# A minibinder on the strand edge of hydroxymyristoyl-ACP dehydratase

The surface this binder covers combines a β-strand edge, a neighbouring helix and loops rich in proline and aromatic residues. It belongs to hydroxymyristoyl-ACP dehydratase from a gammaproteobacterium, and the binder is an 82-residue miniprotein. All structures here are models, and every effect on binding is a computed judgement of the modelled interface, not a measurement.

Target sequence: MVNDSVNLRVAVSHPCFPGHFPGNPIVPGVVILDMVTENILARYPGCRISGFPKVKFLSPLSPDIEFLLTWEERPDGDIDFYCDTENLRLVQGRIRLDKTR

Starting binder: SEDEVVEAVAEELGELIRLAREAEDDEEHERLAEIARERARIFEFEGPSPDLLRRILEVGDRAYAEVERVIAEREEERRRRQ

Predicted complex (target, then binder):
């Protein structure tokens, strides 16, 4: 069951590209993960991420390529998420949430 | 320790890249480079902390760039042999 989705993009001007990597810019995996977690946490006020039971980075993401983040809540409370371009699965994984207070 | 896990991942990726670079046969190079590329980007984790995961991803991103450079250098070398 898909709970929500959002289209995302990392502009070629993004500060993550200097140093990542000369002559071959790719979006670092940590930048993708930060975008995923930021957008998902916006739907779960009062929660924090306590872990990532599963994360797979399947294809590289180039600057300016739009991708779709989708996610769904599992019966156990973990969040399954997926990032896709038009043609490729970029990332899939699972996020564990804890209440902050 | 988390430092030891990160170092082990970096060492494993470095070894795969070295094997791909040193392969004498072009077909073996292509096979090893694909393995290295996959290992640099495809991770399955059971419960890593967010900090550990970020560190491992950084190692993978750097390894991926190195694999691409090794592939490009090999392609240029092959062109020169014609």
């Amino acid at each position: 069951m898909v709970n929500d989705s959002v289209n995302l993009r990392v502009a070629v001007s993004h500060p993550c590209f200097p140093g990542h990597f000369p002559g071959n810019p790719i979006v670092p995996g940590v930048v993708i993960l930060d975008m995923v977690t930021e957008n998902i946490l916006a739907r779960y006020p009062g929660c924090r991420i306590s872990g990532f039971p599963k994360v797979k980075f399947l294809s590289p993401l180039s600057p300016d390529i739009e991708f779709l983040l989708t996610w769904e809540e599992r019966p156990d409370g973990d969040i399954d998420f997926y990032c896709d371009t038009e043609n490729l699965r970029l990332v899939q994984g699972r996020i564990r949430l804890d209440k902050t207070r | 320790s988390e430092d030891e896990v990160v170092e082990a991942v970096a060492e494993e990726l470095g070894e795969l890249i070295r094997l791909a670079r040193e392969a004498e046969d072009d077909e073996e190079h292509e096979r090893l480079a694909e393995i290295a590329r996959e290992r640099a980007r495809i991770f399955e984790f059971e419960g890593p902390s967010p900090d550990l995961l970020r560190r491992i991803l950084e190692v993978g991103d750097r390894a991926y760039a190195e694999v691409e450079r090794v592939i490009a250098e090999r392609e240029e070398e092959r062109r020169r042999r014609q």

At the outset, the binder's Arg41 makes a backbone hydrogen bond with target Phe57, and its Glu44 forms a salt bridge with target Lys56. Its third helix lays Pro50, Leu53 and Leu57 across the target's Val30, Leu33, Phe52, Val55 and Phe57, then runs on toward the loop carrying target Phe21. Each mutant is made from, and compared with, the best design so far.

## G14A

G14A is expected to make little difference, and it is not kept. Alanine generally suits a helix better than glycine, but this position in the binder's first helix has no steady contact with the target in either form.

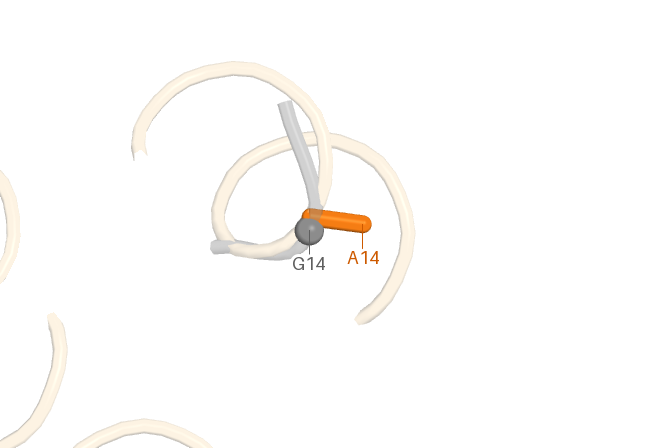
G14A, with no target residue near enough to draw; in the close-ups the old side chain is gray, the new one orange and the target's residues blue. Throughout, dashed lines are the polar contacts of just the one model drawn; the text goes by what most predictions agree on, which may be fewer bonds.

## E58D

E58D also comes out about even in the prediction, so the starting design stays. The shorter aspartate gives up the hydrogen bond from binder Glu58 to target His20, while binder Asp61 comes to rest against that histidine. The bond seems either dispensable or compensated.

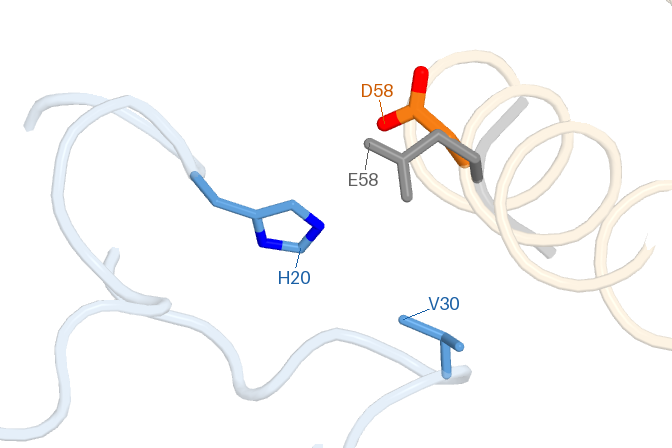
E58D with target His20 and Val30.

## E68N

E68N is expected to help, and this mutant becomes the best design so far. Binder Glu68 only grazes target Asn24, and the neutral asparagine brushes Asn24 and Phe21. The larger differences lie elsewhere: binder Gly47 gains a backbone hydrogen bond to target Phe52, binder Pro48 settles against that same residue, and binder Leu57 reaches target Leu33. The benefit may come from this better seating, though the local contacts do not explain how it arises.

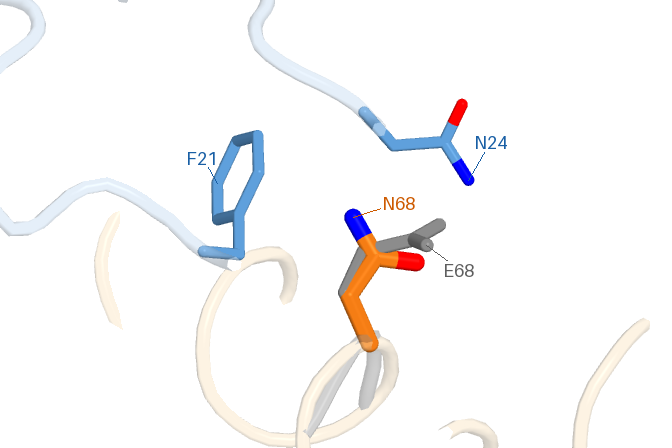
E68N with target Phe21 and Asn24, the old binder laid onto the new pose.

## A65P

A65P is expected to help too, and it is carried forward. Binder Ala65 leans on target Phe21, whereas the proline has no steady contact, and binder Tyr64 also loses its contact with Phe21. Proline usually disturbs a helix, and the contacts offer no explanation for the gain.

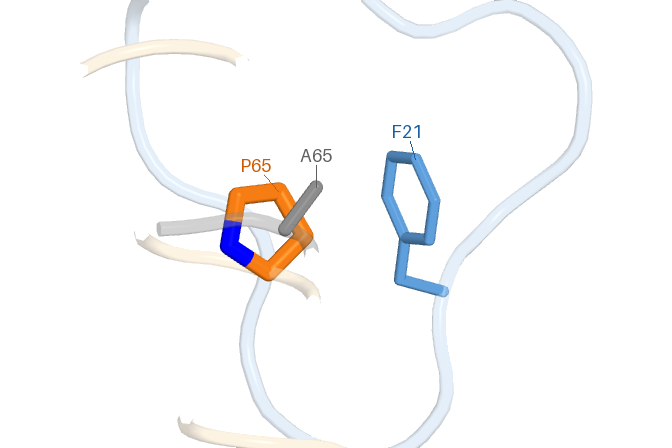
A65P with target Phe21.

## R41V, I42E and P65A

Together, R41V, I42E and P65A leave predicted binding about where it is, and none is kept. By now binder Arg41 lies against target Ile26 and hydrogen bonds to the backbone of Val27; valine only skims Ile26, Phe57 and Pro60. Glutamate at binder position 42 loosens the isoleucine's hydrophobic contact with target Leu58. Ala65 regains target Phe21, while binder Asp61 loses a hydrogen bond to the target's Val30 backbone. Gains and losses may cancel, but they cannot be separated here.

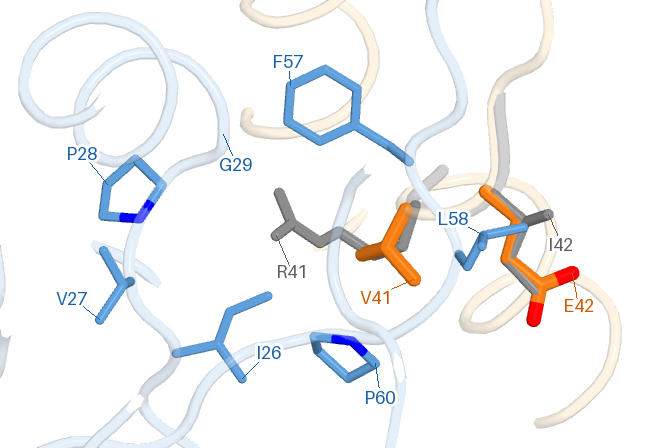
R41V and I42E with target Ile26, Val27, Pro28, Gly29, Phe57, Leu58 and Pro60.

## P65G

P65G is expected to hurt, so the proline stays. Glycine makes only glancing contact with target Phe21, and binder Asp61 again loses its bond to the Val30 backbone. That loss also occurs in the previous, neutral mutant, so it is unlikely to be the whole story. Since proline outranks both alanine and glycine as single changes, a constrained backbone may suit this position.

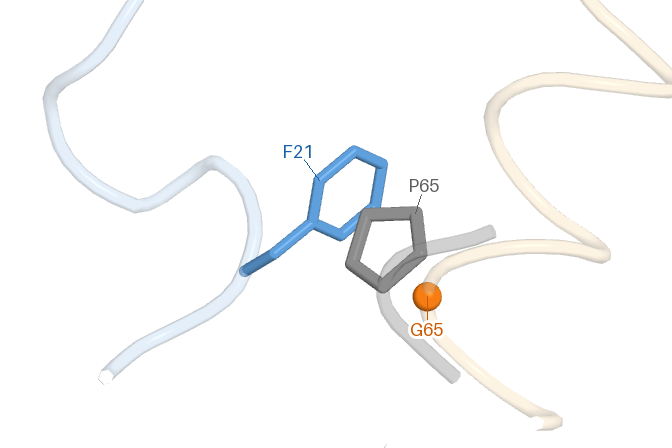
P65G with target Phe21.

## L57G

L57G is expected to hurt badly and is discarded. Binder Leu57 fits among target Val30, Leu33 and Phe57, where the target's helix meets its strand. With glycine, the binder can no longer be placed reliably. Removing the side chain probably leaves a hydrophobic hollow unfilled and may weaken the binder's helix as well.

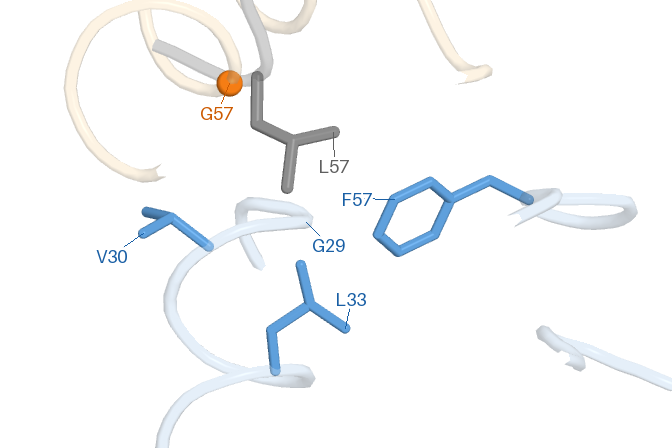
L57G with target Gly29, Val30, Leu33 and Phe57.

## D61Y

With D61Y, predicted binding falls sharply, and the aspartate is retained. Binder Asp61 sits against target Pro28 and hydrogen bonds to the backbone of Gly29 and Val30. These residues begin a helix, where free amide groups welcome a carboxylate. Tyrosine is probably too bulky and cannot cap the helix in the same way; the mutant has no dependable docked position.

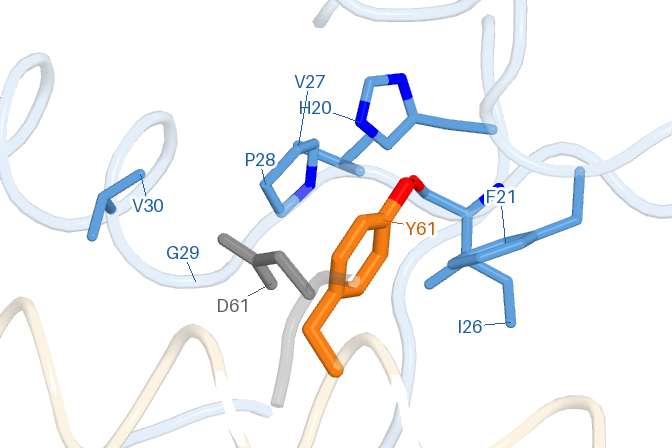
D61Y with target His20, Phe21, Ile26, Val27, Pro28, Gly29 and Val30.

## E46M

E46M is expected to hurt severely and is dropped. Glu46, in the binder's strand, makes only a faint contact with target Pro53, yet with methionine the placement of the binder becomes uncertain. So slight a contact does not account for the result.

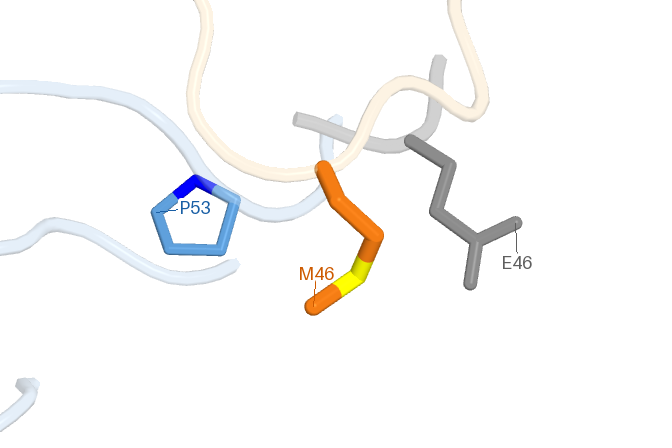
E46M with target Pro53.

## P48A

P48A is expected to help and joins the best design so far. Binder Pro48 rests against target Phe52, but alanine makes a backbone hydrogen bond with it. Unlike proline, alanine has an amide hydrogen to donate, which plausibly lets the strand pairing extend. On either side, binder Phe45 gains contact with target Val55, and binder Pro50 with target Ile49.

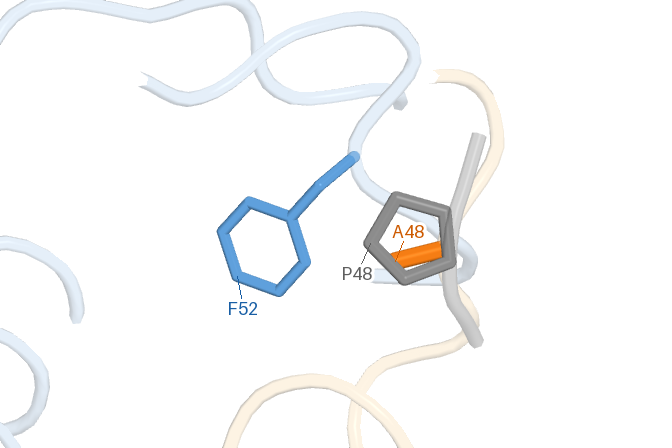
P48A with target Phe52.

## F45A

F45A is expected to help further, and it is kept. Binder residue 45 loses its side-chain contact with target Val55 but holds on to their backbone hydrogen bond. Binder Leu53 now reaches Val55, and Glu44 regains its salt bridge to target Lys56. Removing the ring may allow strand and helix to settle more closely onto the target.

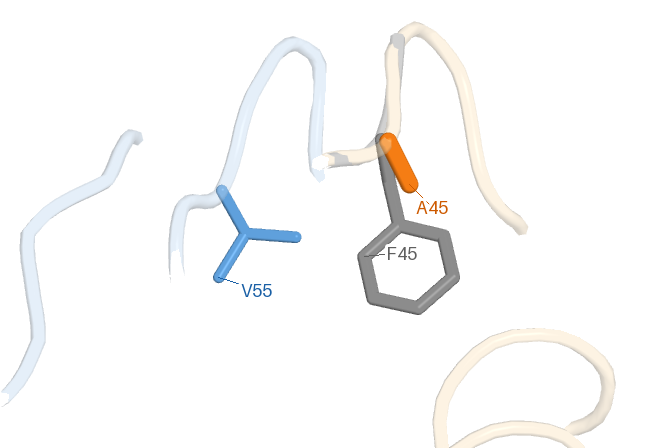
F45A with target Val55.

## F43P, E46G and D61E

The combination of F43P, E46G and D61E is expected to hurt greatly and is set aside. No trustworthy complex emerges, and each change is a plausible cause. Binder Phe43 touches target Phe57 and pairs with its backbone, which proline is poorly equipped to do. Glycine may loosen the strand where Glu46 skims target Phe52, Pro53 and Lys54. Glutamate keeps the charge of Asp61 but may overshoot the target's Gly29 and Val30 backbone.

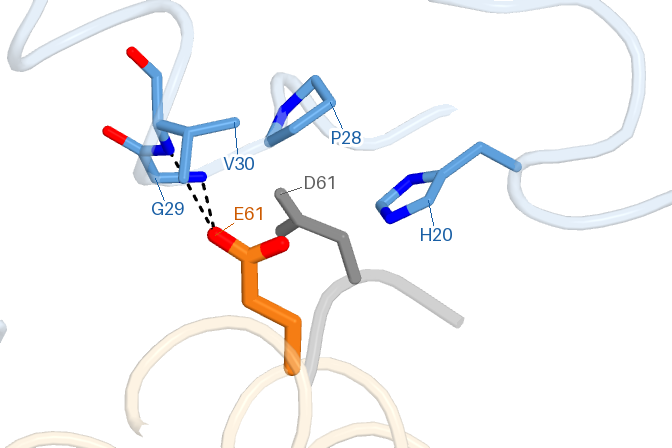
D61E with target His20, Pro28, Gly29 and Val30.

## R41V, F43V and N68E

R41V, F43V and N68E are together expected to help, and all are carried forward. Binder Arg41 now contacts target Pro60, and valine covers both Ser59 and Pro60. Val43, a good strand former, preserves the phenylalanine's backbone bond and contact with target Phe57. The restored Glu68 lies against target Pro22, where asparagine only brushes the loop. Binder Tyr64 also gains contact with target Phe21 and a hydrogen bond to the Asn24 backbone. No single change can take the credit, but Asn68 is evidently not required in this setting.

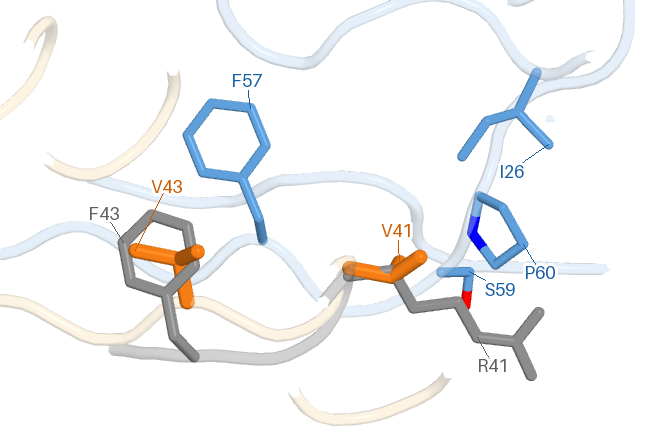
R41V and F43V with target Ile26, Phe57, Ser59 and Pro60.

## E44R, G47Q and R69E

E44R, G47Q and R69E are expected to hurt heavily as a set, and they go no further. Arginine at binder position 44 replaces the salt bridge to target Lys56 with neighbouring positive charges. Gln47 retains the glycine's backbone bonds to target Phe52 and Pro53, while Glu69 loses the arginine's faint touch on target Pro22. Binder Val41 also leaves target Ser59 and Pro60, and Tyr64 loses its bond to Asn24. Charge repulsion is a likely contributor, although it is not tested alone.

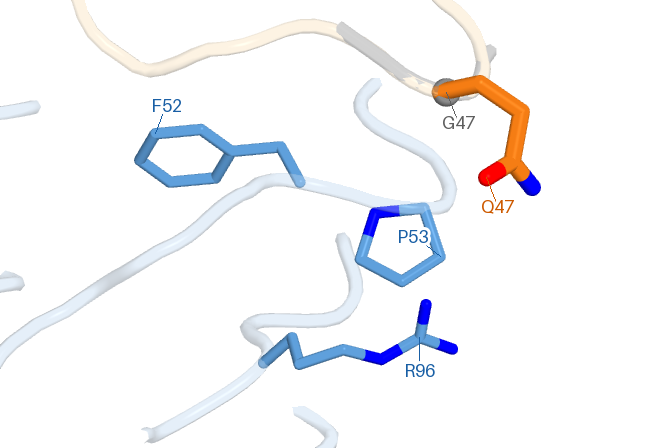
G47Q with target Phe52, Pro53 and Arg96.

## L53Q

For L53Q the prediction is a large loss, so the leucine remains. Binder Leu53 nestles among target Leu33, Phe52 and Val55. Glutamine would put a polar amide into this greasy patch, probably without hydrogen-bond partners, and the binder finds no convincing position.

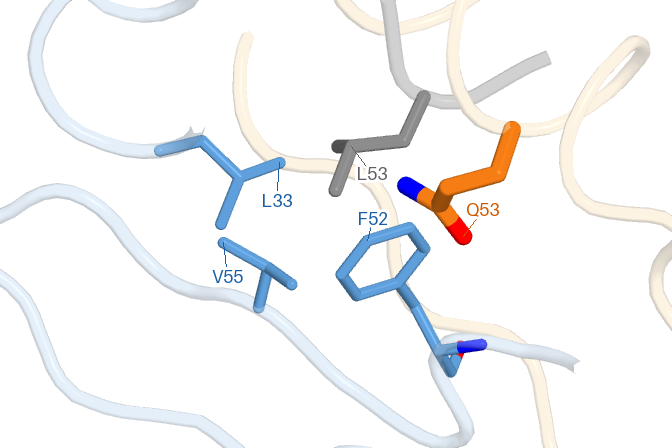
L53Q with target Leu33, Phe52 and Val55.

## V41A, E44I and R54K

V41A, E44I and R54K are jointly expected to hurt a great deal and are not adopted. Alanine offers less surface to target Ser59 and Pro60, and isoleucine cannot form a salt bridge with target Lys56. Lysine keeps the charge of binder Arg54 but may not reproduce its pairing with target Asp34. The mutant cannot be docked with confidence, and the blame cannot be apportioned.

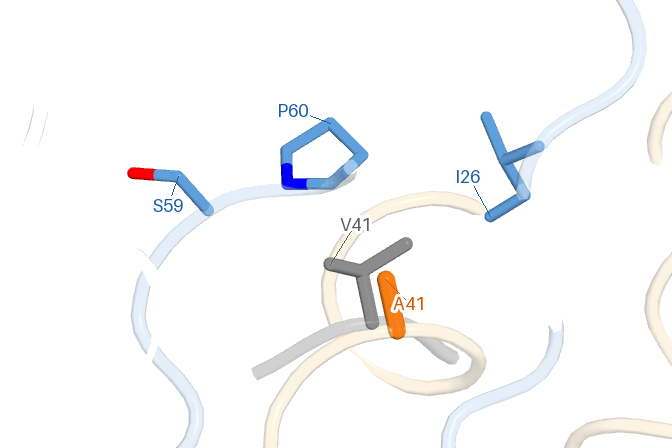
V41A with target Ile26, Ser59 and Pro60, the mutant laid onto the earlier design's pose.

## The resulting design

The overall best differs from the start by R41V, F43V, F45A, P48A and A65P. It is predicted to bind far better, with a confidently modelled interface.

Its sequence: SEDEVVEAVAEELGELIRLAREAEDDEEHERLAEIARERAVIVEAEGASPDLLRRILEVGDRAYPEVERVIAEREEERRRRQ

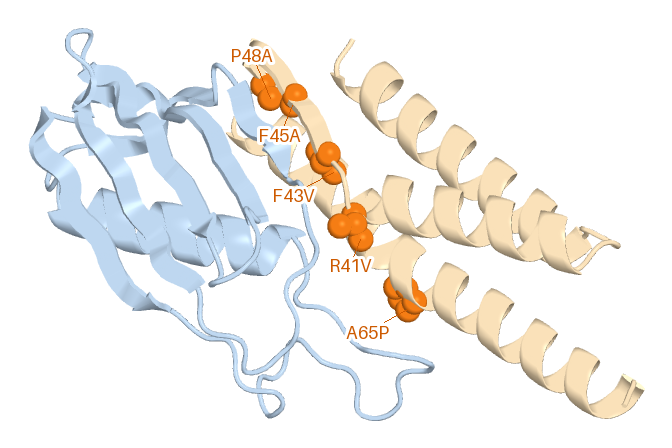
The whole final complex, with the target pale blue, the binder pale orange and the side chains that differ from the start as orange spheres.

## What this target wants from a binder

The predictions favor a strand that pairs with the target's edge from Phe52 to Phe57, through the backbones of binder residues 43, 45, 47 and 48. Small side chains suit it: alanine outdoes phenylalanine at 45 and proline at 48. Valines at 41 and 43 fit well, though their support comes from combined changes.

Alongside the strand, the models favor a helix with leucines at 53 and 57 filling the target's patch of Val30, Leu33, Phe52, Val55 and Phe57, and with Asp61 capping the target's helix at Gly29 and Val30. Binder Pro50 covers target Ile49 to Phe52, while Tyr64, Pro65 and Glu68 meet the Phe21 loop. Binder Glu44 and Arg54 complement target Lys56 and Asp34, although neither is tested alone.

The predictions argue against a polar amide at binder position 53, glycine at 57 or 65, a bulky ring at 61 and, for unexplained reasons, methionine at 46. More tentatively, they disfavor proline within the paired strand and a positive charge facing target Lys56.